Designing a minibinder for a Parolsenella DUF192 domain-containing protein

A surface that mixes exposed aromatic and aliphatic side chains with arginines poses a double problem: a partner must shield the hydrocarbon from water without stranding the charges. The DUF192 domain-containing protein from Parolsenella presents such a site, formed by a helix and neighboring loops. The starting binder has 81 residues and three helices.

Target sequence: MRRVGGGGCERWARIEFDADAGLGRWGMRALVVTGFWGRLRGLLGTSRDDERAVPLLLVGCPSVHTLGMRYQLDVVLVDEGGLVLGSWRELPAGRVVRCAGARHALERPSCGEPWPVVGDRVELRNMWHVMGARDGQDE

Starting binder: QTFDDLYDKLIENLVELYKKMKRKKKKGDKKKITKEFTKKVRKKFDKFFKEAREKSGVDIPPDDEFIDDFAEDLSEALFKN

A model of the two together, with the target as the first chain:
């Protein structure tokens, strides 16, 4: 069903982190997912060339599965402050990952761009500002 | 906490079901196995919804179309590998 949270149909967040050793700041946009069904589906049912095969920020989701995926995923699990607790690249289908203390998950179709590692701090910007939604409204 | 634990249990059960059906696919009719898989996936969701309501107070509206689509996507992955 539709997400209820404010003015828009889709919410996007900016995800930023340091690309280590002074290489500069790296960033991406991720579609914000807050609903139970959306978090369960993730990117399941898409091909790599599908327009829906975009990075997802799974809010309130302390674990990620790749069950049934047609391609590999890069995944990070972060705590409430954006500290990376777990980081995987090219996670194959049929896996489940989780970390104690994880509060959110970021997943993307695997690619060669930079990806955070454990111990990095990821900034989650514009997550609640772009669409006017506030945390807790969907529950 | 309790809801997150139940969710993780659902996922673990689906993973184990998937692995079991993957072993079966070598012997069976694809249509029959897909039908069996979908039925079992729905059973896992039914148990999860009941437990989520009873143990965590979370009442998730049923979405039969989602469950069927989800099971179909998993079944397609099953027979591709």
């Amino acid at each position: 069903m539709r997400r209820v949270g404010g003015g828009g149909c889709e919410r996007w967040a900016r995800i930023e982190f340091d690309a280590d050793a002074g290489l500069g700041r790296w960033g991406m946009r991720a579609l914000v997912v807050t609903g139970f069904w959306g978090r369960l589906r993730g990117l399941l049912g898409t091909s790599r060339d599908d327009e829906r095969a975009v990075p997802l920020l799974l809010v309130g989701c302390p674990s990620v599965h790749t069950l049934g995926m047609r391609y590999q995923l890069d995944v990070v699990l972060v705590d409430e402050g954006g500290l990376v607790l777990g980081s995987w690249r090219e996670l194959p289908a049929g896996r489940v990952v989780r970390c104690a203390g994880a509060r959110h998950a970021l997943e993307r179709p695997s690619c060669g761009e930079p990806w955070p590692v454990v111990g990095d701090r990821v900034e989650l910007r514009n997550m609640w500002h772009v669409m006017g939604a506030r945390d807790g409204q969907d529950e | 906490q309790t809801f997150d634990d139940l969710y993780d249990k659902l996922i673990e059960n689906l993973v184990e079901l998937y692995k079991k059906m993957k072993r079966k696919k070598k012997k069976g009719d694809k249509k029959k196995i897909t039908k069996e898989f979908t039925k079992k996936v729905r059973k896992k969701f039914d148990k999860f919804f009941k437990e989520a309501r009873e143990k965590s107070g979370v009442d998730i509206p049923p979405d039969d179309e989602f469950i069927d689509d989800f099971a179909e996507d998993l079944s397609e992955a099953l027979f591709k590998n």

All structures and effects on binding are computed, not measured. Each trial alters the incumbent, the best design so far. Mutated residues always belong to the binder, and the residues they touch belong to the target.

1. Methionine goes in place of Pro61, which grazes the target's Trp37, and phenylalanine in place of Asp73, which pairs with Arg41 and touches Leu44. The combination is predicted to be strongly deleterious and is dropped. No reliable pose emerges; the loss of the acid facing Arg41 may contribute.

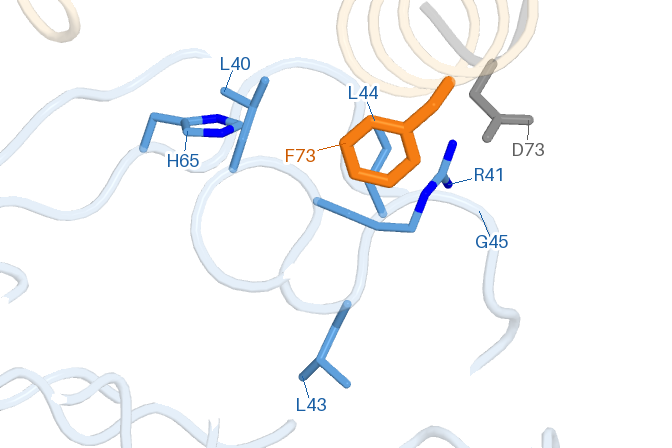
Phenylalanine (orange) in place of Asp73 (gray), overlaid on the incumbent's pose, with target residues including Arg41 and Leu44 in blue. The close-ups each come from a single predicted structure, whose polar contacts are dashed; the text follows the consensus of the predictions, so the two can differ.

2. Histidine stands in place of Lys19, a first-helix residue with no lasting target contact. The variant ranks far worse, and the incumbent stays. It cannot be placed with confidence, and the lysine's contacts offer no explanation.

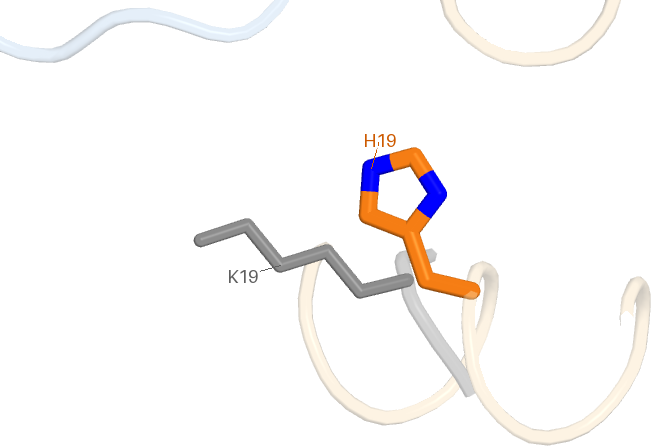
Histidine in place of Lys19, overlaid on the incumbent's pose, with no target residue near enough to draw.

3. This trial puts glutamine in place of both Glu12 and Lys80, valine in place of Phe66, and glutamate in place of Ala77. Glu12 pairs with Arg98, Phe66 covers Trp37, Leu40 and Arg41, Ala77 meets Gly68, and Lys80 has no steady partner. The set is computed to be unfavorable and is discarded. Its pose is uncertain, and no single mutation can be blamed.

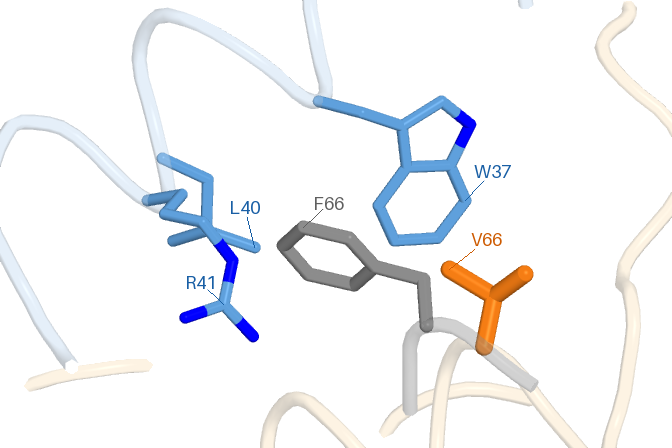
Valine in place of Phe66, overlaid on the incumbent's pose beside the target's Trp37, Leu40 and Arg41.

4. Arginine goes in place of both Asp8 and Glu76, and lysine in place of Leu14. Asp8 bonds to Ser63 and Arg98, Glu76 pairs with Arg70, and Leu14 brushes Leu67. Expected to be a much weaker binder, the variant is set aside. No dependable pose is found, plausibly because the added positive charges repel the target's arginines.

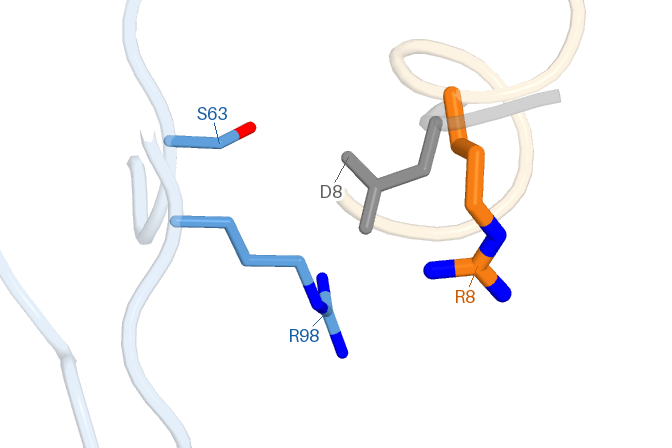
Arginine in place of Asp8, with the target's Ser63 and Arg98.

5. The mutations are tryptophan in place of Phe45, methionine in place of Pro61, and glutamate in place of Ala77. Phe45 rests against Trp37 and Leu40, Pro61 skims Trp37, and Ala77 meets Gly68. The design ranks worse and is not kept. Its placement is unresolved, though crowding by the larger side chains is possible.

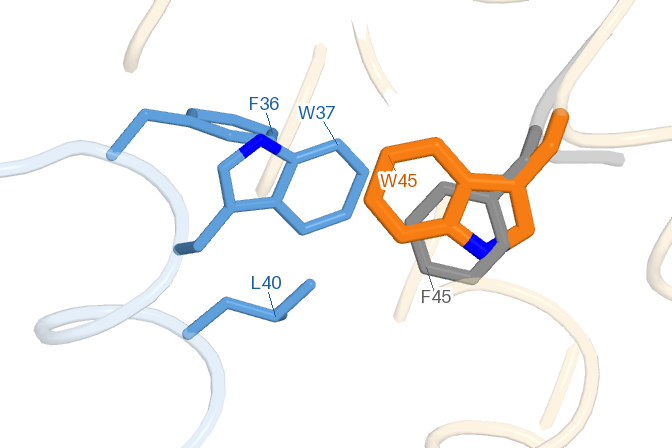
Tryptophan in place of Phe45, overlaid on the incumbent's pose beside the target's Phe36, Trp37 and Leu40.

6. Leucine in place of Tyr7 accompanies proline in place of Leu14, glutamine in place of Asp69, and tryptophan in place of Glu76. Tyr7 lies against Phe36 and Leu40, Glu76 pairs with Arg70, and Leu14 and Asp69 graze Leu67 and Arg41, respectively. The set is predicted to be highly deleterious, so the starting design remains. No clear pose results; proline probably disrupts the first helix, and losing the tyrosine ring may add to the cost.

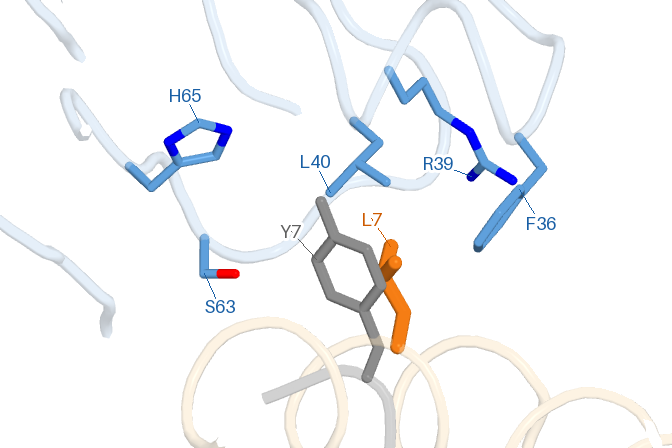
Leucine in place of Tyr7, with the target's Phe36, Leu40 and Ser63.

7. Histidine goes in place of Arg42, on the second helix and without a steady partner. The mutation is computed to be favorable and enters the incumbent. Histidine also makes no lasting contact, although the binder's Asp73 now touches the target's Gly45. The benefit seems indirect, perhaps from carrying less positive charge toward an arginine-rich site.

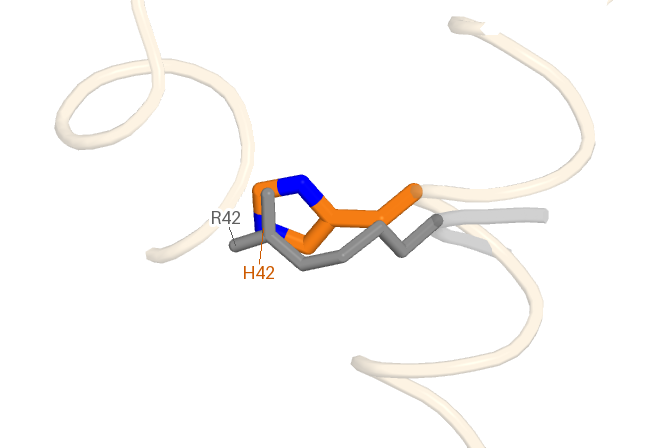
Histidine in place of Arg42, with no target residue near enough to draw.

8. Tyrosine stands in place of Asp69, a third-helix residue that just reaches Arg41. The variant ranks worse, and aspartate stays. Yet the tyrosine lies against Arg41 and hydrogen-bonds to it, while the backbone of the binder's Pro61 bonds to Trp37. These gains do not explain the result: added contacts need not improve a design.

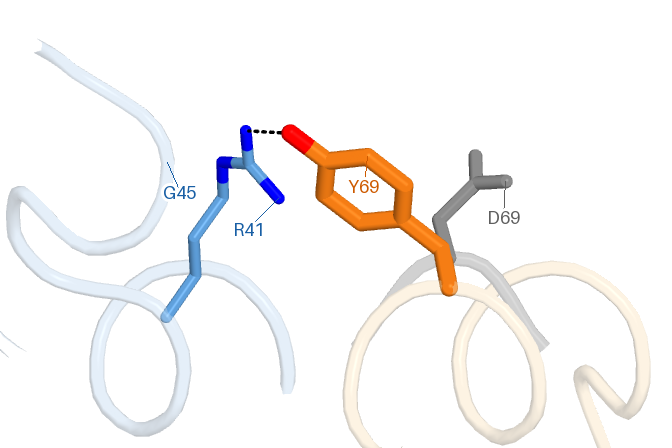
Tyrosine in place of Asp69, with the target's Arg41 and Gly45.

9. The third helix receives valine in place of Ile67, glutamate in place of both Asp69 and Phe70, and methionine in place of Ala77. Ile67 touches Trp37, Asp69 brushes Arg41, Phe70 covers Leu40 and Leu44, and Ala77 meets Gly68. The combination is computed to be very unfavorable and is dropped. Without a trustworthy pose the cause is uncertain, but a carboxylate would suit those leucines poorly.

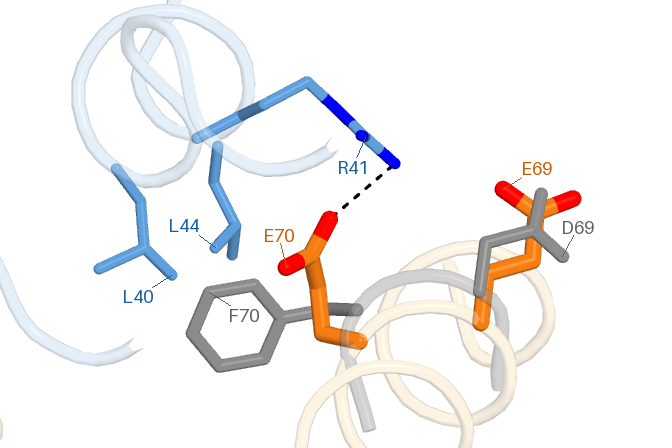
Glutamate in place of both Phe70 and Asp69, with the target's Leu40, Arg41 and Leu44.

10. Phenylalanine goes in place of Tyr18, which touches Leu67, and aspartate in place of Phe66, which covers Trp37, Leu40 and Arg41. Predicted to be strongly beneficial, both are carried forward. Phe18 keeps Leu67, while Asp66 retains only Trp37. The binder's Phe49 moves from Trp37 to the target's Phe36, which also gains packing from Val58 and a backbone hydrogen bond from Asp59; the binder's Ile60 leaves both rings. This repacking may underlie the gain, but neither mutation is isolated.

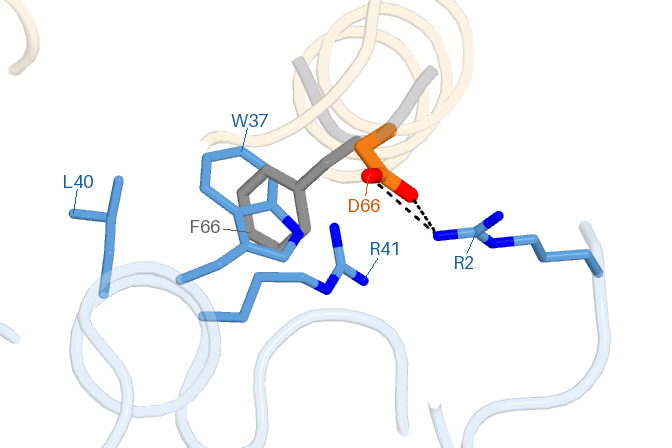
Aspartate in place of Phe66, with the target's Arg2, Trp37, Leu40 and Arg41.

11. This trial has leucine in place of Ile11, alanine in place of Val15, and alanine in place of Asp66. Ile11 contacts Leu40 and His65, Val15 touches Leu67, and Asp66 touches Trp37. The design ranks better and becomes the incumbent. Leu11 spans Ser63, His65 and Val96, and both alanines keep their predecessors' partners, though the binder's Phe18, Val58 and Asp59 lose theirs. The first helix may fit the target's loops more closely, since its Tyr7 gains Ser63 and its Glu12 gains Val96.

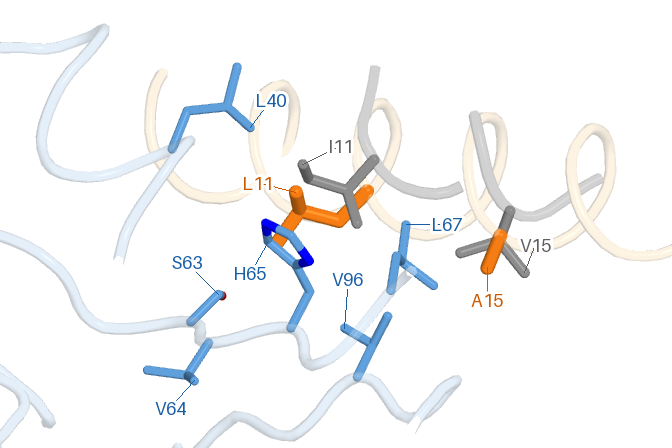
Leucine in place of Ile11 and alanine in place of Val15, with the target's Ser63, His65, Leu67 and Val96.

12. Tyrosine in place of Phe3 adds a hydroxyl to a ring resting on the target's Phe36. The variant is expected to be a far weaker binder and is discarded. The pose shifts: Tyr3 bonds to the backbone of Gly68 and lies against Arg70, while the binder's Asp8 loses Ser63 and Arg98 and its Leu74 loses Leu44. The displacement apparently costs more than the new bond returns.

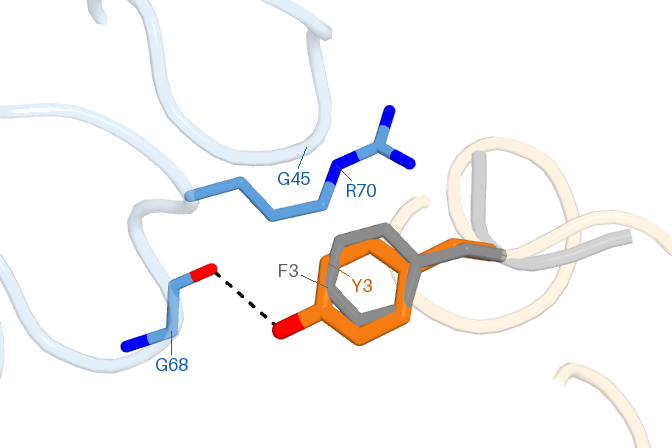
Tyrosine in place of Phe3, with the earlier binder overlaid on the new pose near the target's Gly45, Gly68 and Arg70.

13. Aspartate goes in place of Tyr7, which contacts Phe36, Leu40 and Ser63, and asparagine in place of Lys80, which skims Arg70. The pair ranks far worse, leaving the incumbent unchanged. Asp7 scarcely reaches Phe36 and Asn80 has no steady partner, although the binder's Glu12 pairs with Arg98. Lost aromatic packing at position 7 is the likelier cause.

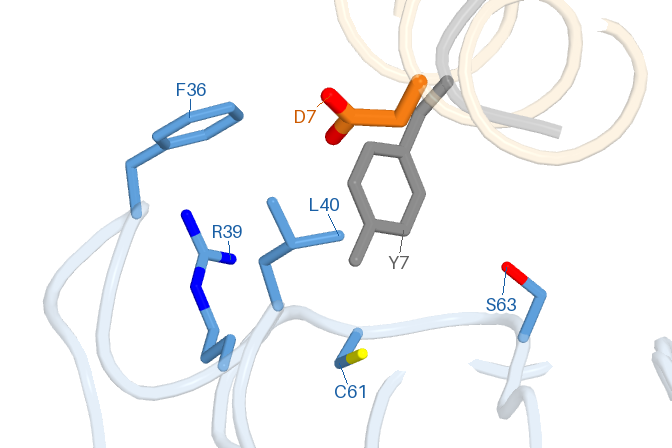
Aspartate in place of Tyr7, with the target's Phe36, Leu40 and Ser63.

14. The first helix takes glutamine in place of Phe3, glutamate in place of Asp8, and tyrosine in place of Glu12. Phe3 touches Phe36, Asp8 bonds to Ser63 and Arg98, and Glu12 meets Val96. Computed to be unfavorable, the set is not retained. Gln3 loses contact, Glu8 keeps Arg98 but not Ser63, and Tyr12 stays on Val96. Losing the ring at position 3 or the acid at position 12 could be responsible.

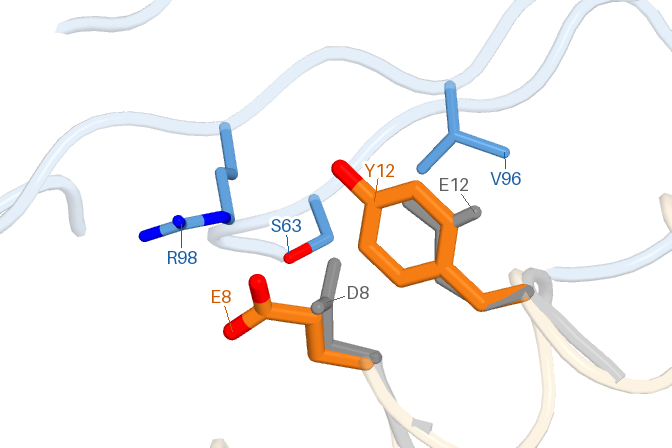
Glutamate in place of Asp8 and tyrosine in place of Glu12, with the target's Ser63, Val96 and Arg98.

15. Tyrosine in place of Asp4 joins valine in place of Tyr7, leucine in place of Glu12, and methionine in place of Asp63. The three acids touch Pro62, Val96 and Trp37, respectively, while Tyr7 contacts Phe36, Leu40 and Ser63. The set is predicted to be severely deleterious and is dropped. Tyr4 and Met63 keep the old partners, but Val7 only grazes Phe36 and Leu12 only brushes Arg98. The binder's Phe49 also leaves Phe36, suggesting that this target ring is left poorly covered.

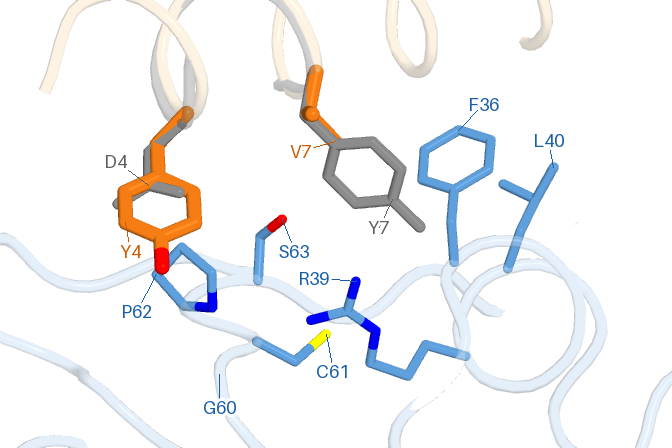
Valine in place of Tyr7 and tyrosine in place of Asp4, with the target's Phe36, Leu40 and Pro62.

16. The mutations are tyrosine in place of Phe3, glutamate in place of Asp5, valine in place of Asp8, and histidine in place of Lys19. Phe3 touches Phe36, Asp8 bonds to Ser63 and Arg98, and the others lack steady partners. The design is expected to be a stronger binder, and all four are kept. Val8 lies against Pro62 and Arg98, His19 bonds to the backbone of Gly94, Tyr3 skims Phe36 and Arg39, and Glu5 remains free. The binder's Asp4 gains a salt bridge to Arg103, and its Tyr7 trades Leu40 and Ser63 for Pro62. Tyr3 and His19 each rank far worse alone in earlier incumbents, so their effects probably depend on the surrounding sequence.

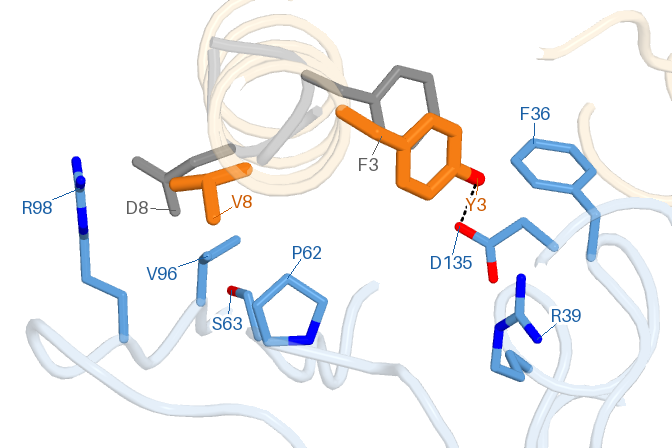
Valine in place of Asp8 and tyrosine in place of Phe3, with the target's Phe36, Arg39, Pro62 and Arg98.

The design from trial 16 is the best overall. It ranks far better than the start, and its interface is predicted with confidence. It carries Tyr3, Glu5, Val8, Leu11, Ala15, Phe18, His19, His42 and Ala66.

Final binder: QTYDELYVKLLENLAELFHKMKRKKKKGDKKKITKEFTKKVHKKFDKFFKEAREKSGVDIPPDDEAIDDFAEDLSEALFKN

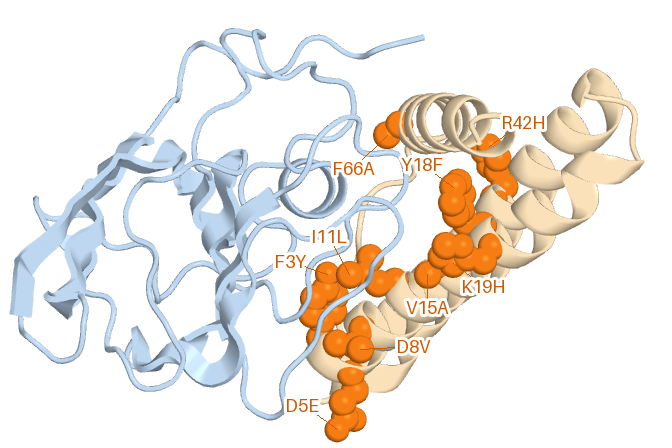
The final complex, with the target in pale blue, the binder in pale orange, and side chains that differ from the start as orange spheres.

The predictions favor an aromatic cover for the target's helix. The binder's Tyr7, Phe45, Phe48 and Phe49 surround Phe36; its Phe45, Phe49 and Ile67 meet Trp37; and its Phe70 and Leu74 cover Leu44. Position 66 needs no ring. Against the target's loops, the favored design sets compact nonpolar side chains at positions 8, 11 and 15, with a hydrogen-bonding histidine at 19, though these arrive only in combinations. Acids at binder positions 4, 12 and 73 answer the target's Arg103, Arg98 and Arg41, respectively.

The predictions disfavor every variant that replaces Tyr7, as well as combinations that put positive charge opposite the arginines, a carboxylate at position 70, proline within the first helix, or a larger residue at position 77. They also caution against moving a mutation from one design to another and expecting the same effect.